Biochemist: This site on the periplasmic divalent cation tolerance protein from Rickettsia mixes acids and amides with scattered hydrophobic side chains. How does an antibody Fv compete with water for such a surface?

The target is: MKHSDTKNNLQEINESVSRSAVHTKIHEHPKIYKDNIENFLSSSSIKDYCLILTTTNDLQIAEKIASILLELNFAACIQMDNIKSYYRWNNKIIEDNEYRLIIKTKSYNYNAIEHKILEMHNYALPQIIKINIDYGYQQYLKWIDQNSK

The starting Fv, numbered sequentially along each chain, is: VH: DVQLQESGPSLVKPSQTLSLTCSVTGDSFSSNEWSWIRKFPGNRLEYMGYVDHKGDTYYNPSLKSRISITRDTSKNQYYLDLNSVTTEDTATYYCANLNIGYWGQGTLVTVSA VL: DIVLTQSPATLSVTPGNSVSLSCRASQSVDVLLHWYQQKSHESPRLLIKAAKVRMSGIPSRFSGSGSGTDFTLSINSVETEDFGMYFCQQLAQEPSTFGGGTKLEIK

Predicted structure:
């Protein structure tokens, strides 16, 4: 602690934010955020960043979605994994192999990304969901901001 | 890009089986649902059914006892068989991937004695 | 089966004017509705999927709107290349079904 007396008033904020040597991290306790924490966090708002998830059974479509979103600067990073999915279809439990995209971006880009995924996707009703990033390594979040629209 | 092309006879006699082939070229062939659609004289479109990458099928109930859709992944082809045809089966037949929006050029099949 | 009713059956328009084409479903299809253009001797061309998502390569003068049972395809400043048949298709319930079409013709 760099002897910030303002920071001492925040000691009930969270016990998991112990001392990022790189920069401060904030516990997810909402009441502690209000006056003293909120000003500190304003430049990197907790809800400015998200993961967007989508899946397809077609590798080439998954690769095309990833490529297009990166070319348009809608996303900073897109990760792909091979997953097994279980779902109900025609009164049966179906097991299928799919490719999942994990799209790291600013929350502002969600609607543009959704539109592009819908344009390219081979499913009539594809999964497209947004997961907010509550907090993270500050320099990585800054990198997302610098490498996406 | 994906391209689809229908092939088969343009004339079939009543009570015979109408058999068509859809040849698929391009990138993402094996993971798609492959559909057959037909367009009757008078511009009425009818969805016939599909086969998917696992070989699972769906058939329109109006055709279920007469229709078979199969595939050969080694040839990048899928097939329509429609049994016991009548003059009411005269139509332009299309193969398609509906959610990506790829359609074949269509082939007119006339059922006539 | 879900019935799709398209209106008007024929729409005459002078190039440069704007038009709206209607597709009404007999029950909700949510947003699972596609719009196609079909010109003479051509296969259908997907213009809009999922009610409002314009496909790549489709001019921006085309737009789609609606959800549930009432859907609209709008064409701003119709061009001569736009004349032909327009169909809607629902993908919410098997079997998928098509509307009867709207013919867009020169006035």
């Amino acid at each position: 602690m760099k002897h910030s007396d303002t920071k001492n008033n925040l000691q009930e904020i969270n016990e998991s934010v112990s001392r990022s040597a790189v920069h401060t991290k904030i516990h997810e306790h909402p009441k502690i955020y209000k006056d003293n924490i909120e000003n500190f966090l304003s430049s990197s708002s907790i809800k400015d960043y998200c993961l967007i998830l989508t899946t397809t059974n077609d590798l080439q479509i998954a690769e095309k979605i990833a490529s297009i979103l990166l070319e348009l600067n809608f996303a900073a990073c897109i990760q792909m994994d091979n997953i097994k999915s279980y779902y109900r279809w025609n009164n049966k439990i179906i097991e299928d192999n799919e490719y999942r995209l994990i799209i790291k971006t600013k929350s502002y880009n969600y609607n543009a990304i959704e539109h592009k995924i819908l344009e390219m996707h081979n499913y009539a009703l594809p999964q497209i969901i947004k997961i907010n990033i509550d907090y993270g390594y500050q320099q990585y979040l800054k990198w997302i901001d610098q490498n996406s629209k | 890009d994906v391209q689809l092309q229908e092939s088969g006879p343009s004339l079939v006699k009543p009570s015979q089986t109408l058999s068509l082939t859809c040849s698929v070229t391009g990138d993402s062939f094996s993971s798609n649902e492959w559909s057959w659609i037909r367009k009757f004289p008078g511009n009425r479109l009818e969805y016939m059914g599909y086969v998917d990458h696992k070989g699972d099928t769906y058939y329109n109930p109006s055709l279920k006892s007469r229709i078979s859709i199969t595939r050969d992944t080694s040839k990048n082809q899928y097939y329509l068989d429609l049994n016991s045809v009548t003059t009411e089966d005269t139509a332009t037949y299309y193969c398609a991937n509906l959610n990506i929006g790829y359609w074949g050029q269509g082939t007119l099949v006339t059922v006539s004695a | 089966d879900i019935v799709l009713t398209q209106s008007p059956a024929t729409l005459s328009v002078t190039p440069g004017n704007s038009v709206s084409l209607s597709c009404r479903a007999s029950q909700s299809v949510d947003v699972l509705l596609h719009w196609y253009q079909q010109k003479s001797h051509e296969s259908p061309r997907l213009l809009i999927k999922a009610a409002k998502v314009r496909m790549s390569g489709i001019p921006s003068r085309f737009s789609g709107s609606g959800s549930g049972t009432d859907f609209t395809l709008s064409i701003n400043s119709v061009e001569t290349e736009d004349f032909g048949m327009y169909f809607c298709q629902q993908l919410a319930q098997e079997p998928s079904t098509f509307g009867g079409g709207t013919k867009l013709e020169i006035k």

Structural biologist: Polar groups that give up water need new partners. Every structure and binding effect we discuss is computed, not measured.

Biochemist: Tyrosine, serine and leucine in place of heavy-chain Ser31, Asn99 and Ile100: keep or toss?

Structural biologist: Toss; predicted binding worsens. In the parent, our best design so far, Ser31 hydrogen-bonds to target Asn57, Asn99 lies against target Asn122, Tyr123 and Ala124, and Ile100 meets target Ile61 and Asn122. The mutant cannot be placed reliably, so the cause is unclear.

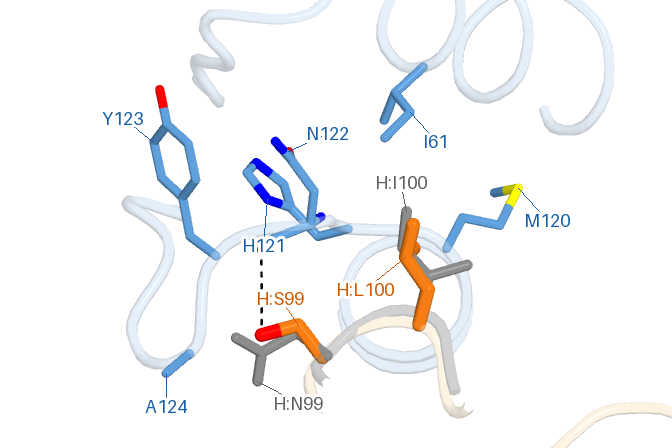
Heavy-chain serine for Asn99 and leucine for Ile100, near target Ile61 and Asn122, with old side chains gray, new ones orange and target residues blue. Each close-up shows one of several predicted models, with close polar atoms joined by dashes; some don't hold up in repeat predictions, and the text doesn't count them.

Biochemist: Is the mutant with asparagine, tyrosine, glycine and leucine in place of light-chain Asp30, Lys52, Ala92 and Glu94 an improvement?

Structural biologist: Yes, a predicted improvement, and the new parent. Lys52 only grazes target His115, whereas Tyr52 hydrogen-bonds to target Glu114. Position 94 trades contact with target Trp89 for a brush with target Asn90, and positions 30 and 92 make no lasting contact. The tyrosine plausibly helps, but its effect is not isolated.

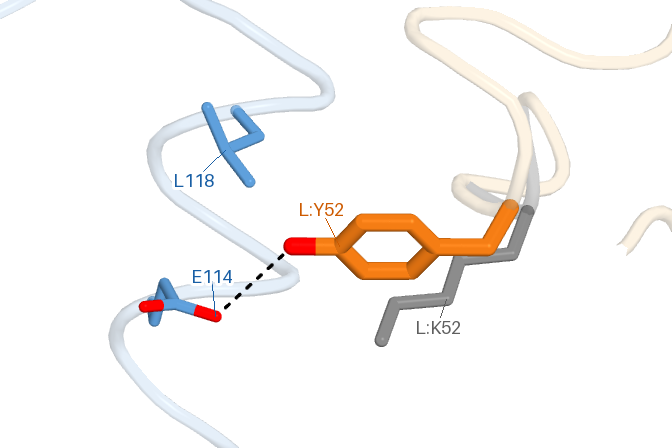
Light-chain tyrosine for Lys52, with target Glu114 and Leu118.

Biochemist: Do tyrosine and alanine in place of heavy-chain Ser28 and Asn99 improve or worsen binding?

Structural biologist: They worsen it, in the prediction. Tyr28 gains contact with target Ile61, but Ala99 loses a hydrogen bond to the target's Asn122 backbone and the packing against its Tyr123 and Ala124. Alanine may be too small to cover that loop.

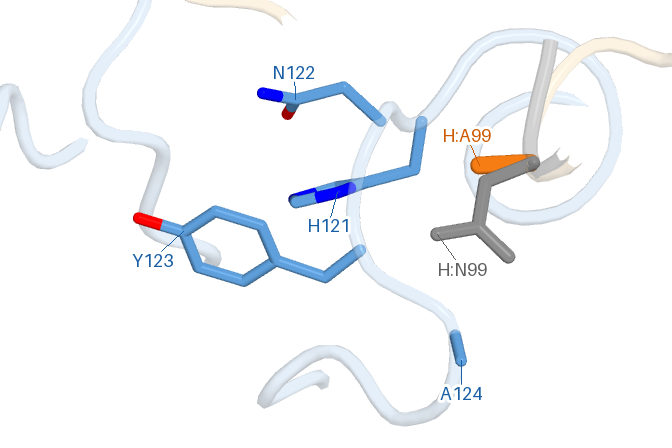
Heavy-chain alanine for Asn99, with target Asn122, Tyr123 and Ala124.

Biochemist: Would leucine in place of heavy-chain Ile100, alone, be a gain or a loss?

Structural biologist: Neither one, as modelled, so the parent stays. Leucine keeps contact with target Asn122 and reaches target Ile61, but the pose shifts and light-chain Lys49 stops resting against target Leu118. These changes may cancel out.

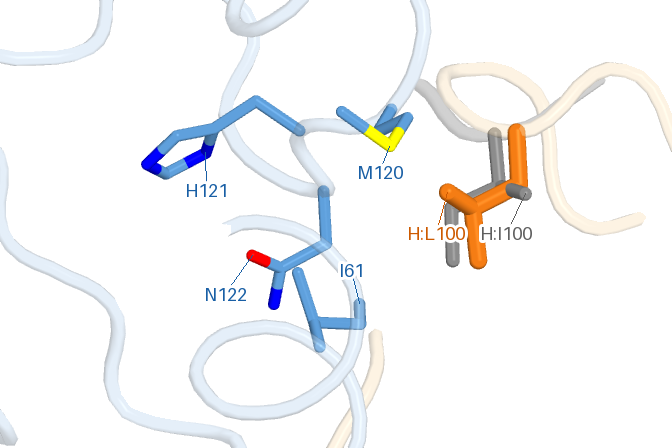
Heavy-chain leucine for Ile100, with target Ile61 and Asn122.

Biochemist: Verdict on glutamate in place of heavy-chain His53?

Structural biologist: Detrimental to predicted binding. Histidine hydrogen-bonds to target Asp96, while glutamate turns to target Asn57. The pose moves, and heavy-chain Ser31 and Lys54 lose hydrogen bonds. A carboxylate is probably a poor neighbour for that aspartate.

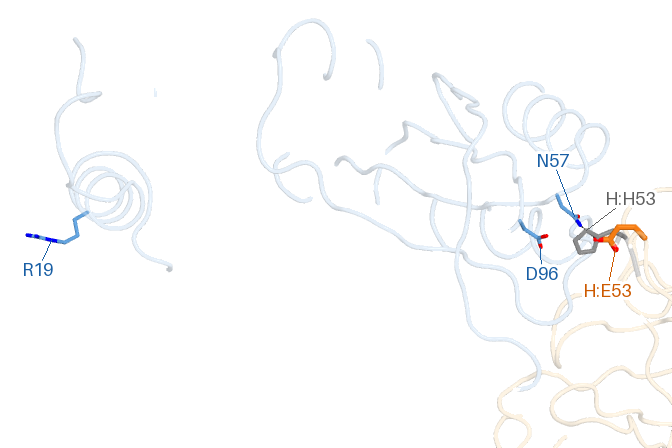
Heavy-chain glutamate for His53, with target Asn57 and Asp96.

Biochemist: Glutamine and leucine in place of heavy-chain Asn32 and Ile100: keep or toss?

Structural biologist: Keep; predicted binding improves, and both carry forward. In a shifted pose, Gln32 retains the hydrogen bonds to target Asp58 and Asn122 and now also nestles against the latter. Leu100 again reaches target Ile61. Since leucine alone is neutral, the longer amide likely supplies the gain, by itself or together with the leucine.

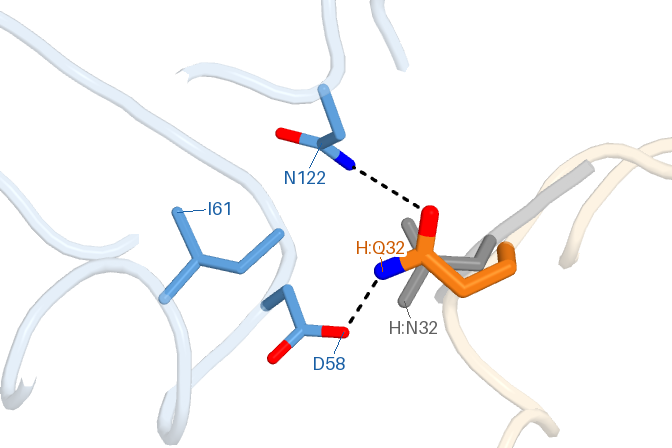
Heavy-chain glutamine for Asn32, with target Asp58, Ile61 and Asn122.

Biochemist: Is aspartate in place of heavy-chain Glu33, with proline in place of light-chain Gln89, an improvement on this parent?

Structural biologist: No, it is predicted to be on par, so neither is kept. Neither position holds the target steadily, before or after. The pose shifts, and heavy-chain Asn99 trades some packing for a hydrogen bond to the target's Tyr123 backbone.

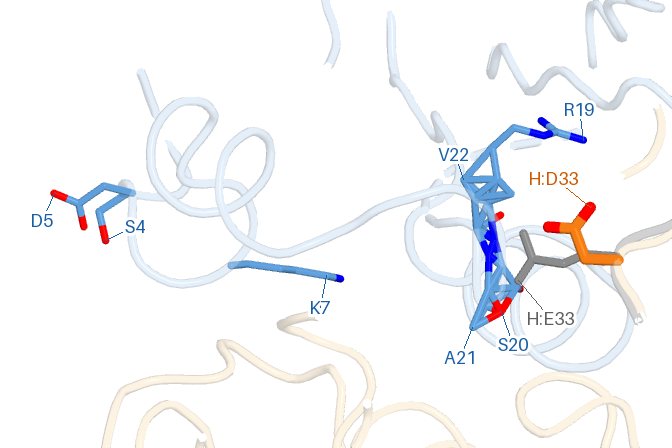
Heavy-chain aspartate for Glu33, with target Ser4, Lys7 and Arg19.

Biochemist: Does that same aspartate, with histidine in place of light-chain Leu91, improve or worsen binding?

Structural biologist: Neither; the prediction looks neutral, and the parent stands. Asp33 still finds no steady partner. His91 skims target Ala124, where leucine has no lasting contact, which is perhaps too little to matter.

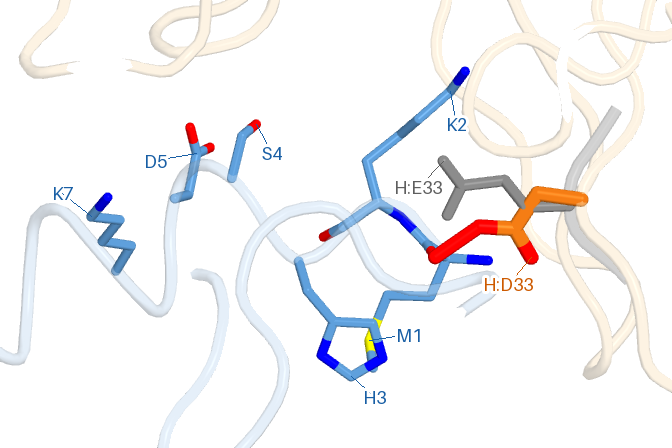
Heavy-chain aspartate for Glu33, with target Met1, Lys2 and His3.

Biochemist: Take tyrosine and glycine in place of heavy-chain His53 and Asn99, plus alanine and phenylalanine in place of light-chain Leu91 and Gly92. Gain or loss?

Structural biologist: A predicted loss. Tyr53 preserves histidine's contacts with target Asn57 and Asp96, and the light-chain pair hardly engages. Gly99, however, only brushes target His121 and Asn122, where asparagine covers target Asn122 through Ala124. That missing side chain is my main suspect.

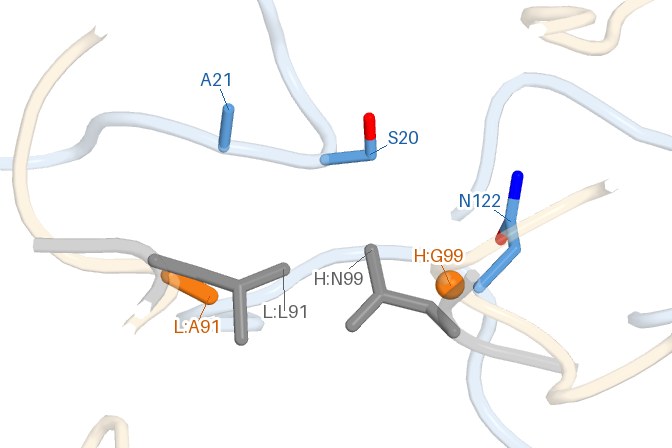
Heavy-chain glycine for Asn99 and light-chain alanine for Leu91, with target Ser20, Ala21 and Asn122, and the parent overlaid on the new pose.

Biochemist: Verdict on isoleucine in place of heavy-chain Leu100, with asparagine in place of light-chain Lys49?

Structural biologist: Strongly detrimental, by prediction. The parent's Lys49, a framework residue, hydrogen-bonds to the backbone of target Leu118, Glu119 and His121. Carbonyls at a helix end suit a long, positive side chain, and asparagine is short and neutral. Earlier parents tolerate Ile100, so I suspect the lost lysine, though the mutant has no trustworthy pose to inspect.

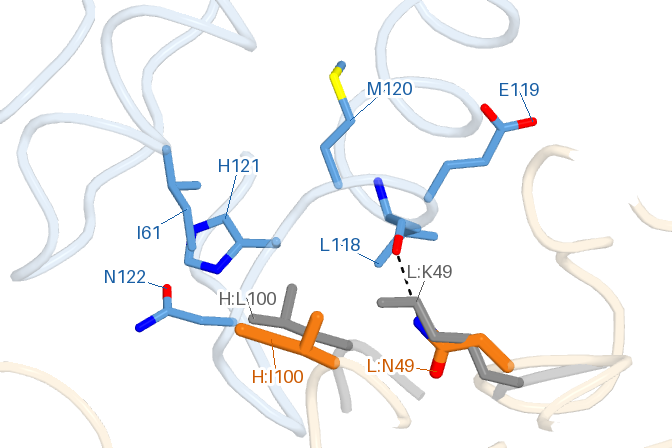
Heavy-chain isoleucine for Leu100 and light-chain asparagine for Lys49, with target Ile61, Leu118, Glu119 and His121.

Biochemist: Arginine in place of heavy-chain Lys54: keep or toss?

Structural biologist: Keep; computed binding improves, making this the parent. Lysine hydrogen-bonds to the backbone of target Glu95, whereas arginine, in a shifted pose, lies against target Ile94. It may offer a broader packing surface while keeping a positive charge near this acidic strand.

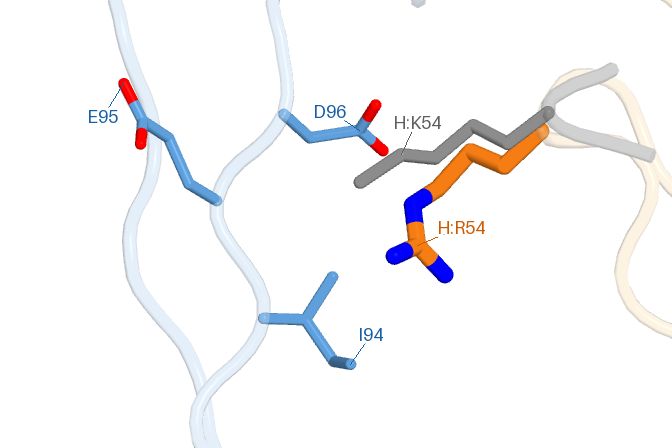
Heavy-chain arginine for Lys54, with target Ile94, Glu95 and Asp96.

Biochemist: Is the mutant with tyrosine, aspartate and glycine in place of heavy-chain His53, Arg54 and Asn99 an improvement?

Structural biologist: No, it is a large predicted step backward. Asp54 gives up target Ile94 and brings a negative charge close to target Asp96. Tyr53 keeps the hydrogen bond to that aspartate but loses histidine's packing, and Gly99 again leaves the target loop mostly uncovered. Repulsion probably compounds the lost contacts.

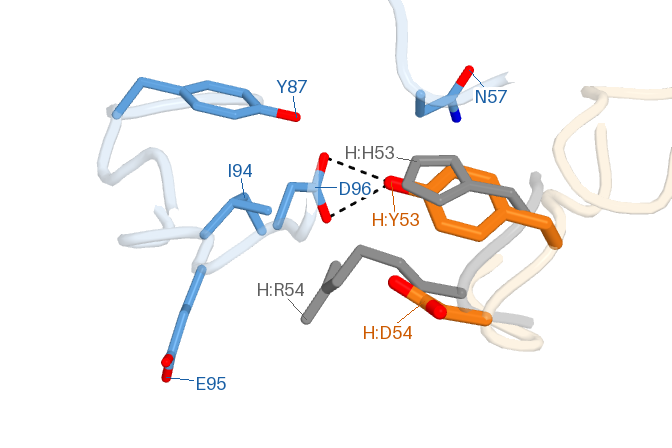
Heavy-chain tyrosine for His53 and aspartate for Arg54, with target Asn57, Ile94 and Asp96.

Biochemist: Do alanine and isoleucine in place of heavy-chain Ser30 and Leu98, with valine in place of light-chain Leu91, improve or worsen binding?

Structural biologist: They improve predicted binding, and all carry forward. The contacts don't explain why: neither heavy-chain position engages the target steadily, and Val91 gains only a faint touch on target Ala124.

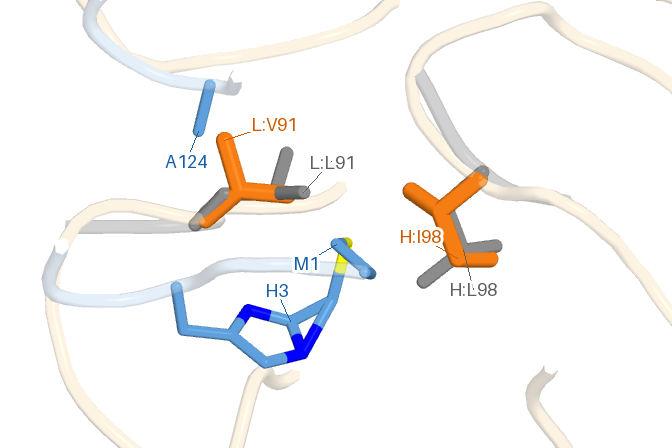
Light-chain valine for Leu91 and heavy-chain isoleucine for Leu98, with target Met1, His3 and Ala124, and the parent overlaid on the new pose.

Biochemist: Would threonine, isoleucine and threonine in place of heavy-chain Asp27, Tyr50 and His53, plus arginine in place of light-chain Ser56, be a gain or a loss?

Structural biologist: A loss, as computed. Thr53 drops the hydrogen bond to target Asp96, and Thr27 scarcely reaches target Gln60, where aspartate sits snugly. Position 50 stays marginal, and Arg56 keeps the main-chain hydrogen bond to target Glu119. The threonines seem the likelier culprits.

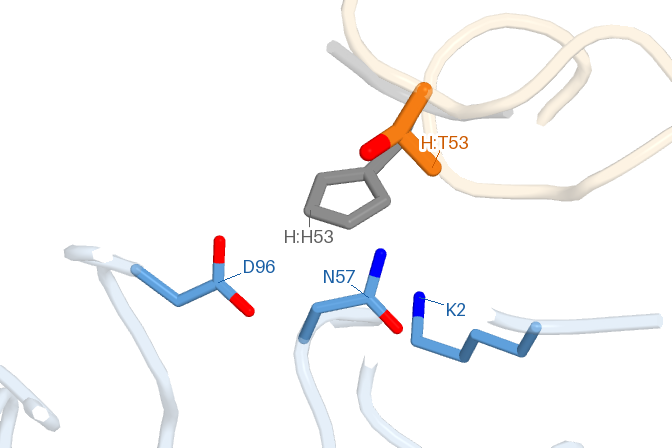
Heavy-chain threonine for His53, with target Asn57 and Asp96.

Biochemist: Which design comes out best overall?

Structural biologist: The one carrying heavy-chain Ala30, Gln32, Arg54, Ile98 and Leu100, with light-chain Asn30, Tyr52, Val91, Gly92 and Leu94. Its predicted binding is far better than the starting design's, and its interface is modelled with confidence.

Its sequence is: VH: DVQLQESGPSLVKPSQTLSLTCSVTGDSFASQEWSWIRKFPGNRLEYMGYVDHRGDTYYNPSLKSRISITRDTSKNQYYLDLNSVTTEDTATYYCANINLGYWGQGTLVTVSA VL: DIVLTQSPATLSVTPGNSVSLSCRASQSVNVLLHWYQQKSHESPRLLIKAAYVRMSGIPSRFSGSGSGTDFTLSINSVETEDFGMYFCQQVGQLPSTFGGGTKLEIK

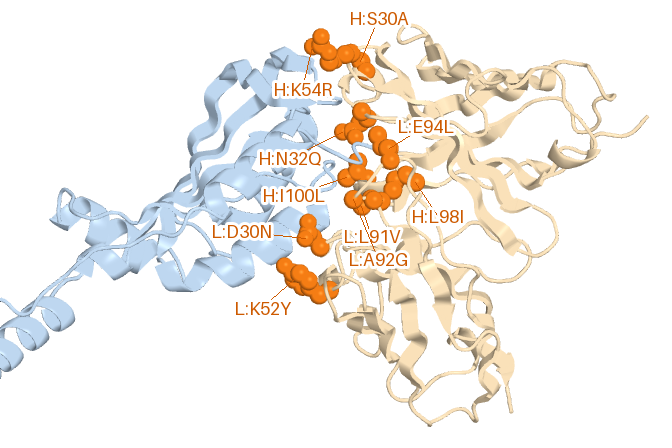
The whole final complex, with the target pale blue, the binder pale orange and side chains that differ from the start as orange spheres.

Biochemist: So what does this target want from a binder?

Structural biologist: On the heavy chain, the predictions favor a hydrogen-bond donor such as His53 facing target Asp96, and arginine at 54 against target Ile94. Around target Asn122, they favor the amides Gln32 and Asn99, with leucine or isoleucine at 100. Heavy-chain Asp27, Ser28 and Ser31 supply small polar partners for the patch formed by target Asn57, Asp58 and Gln60.

On the light chain, they favor Lys49 reaching the backbone at the target's helix end, and Tyr52 bonding to target Glu114, with Val53 and Ser56 along that helix. Many of these preferences are inferred from contacts or combined swaps. The predictions argue against acids at heavy-chain 53 or 54, shrinking heavy-chain Asn99, and a short, neutral replacement for light-chain Lys49.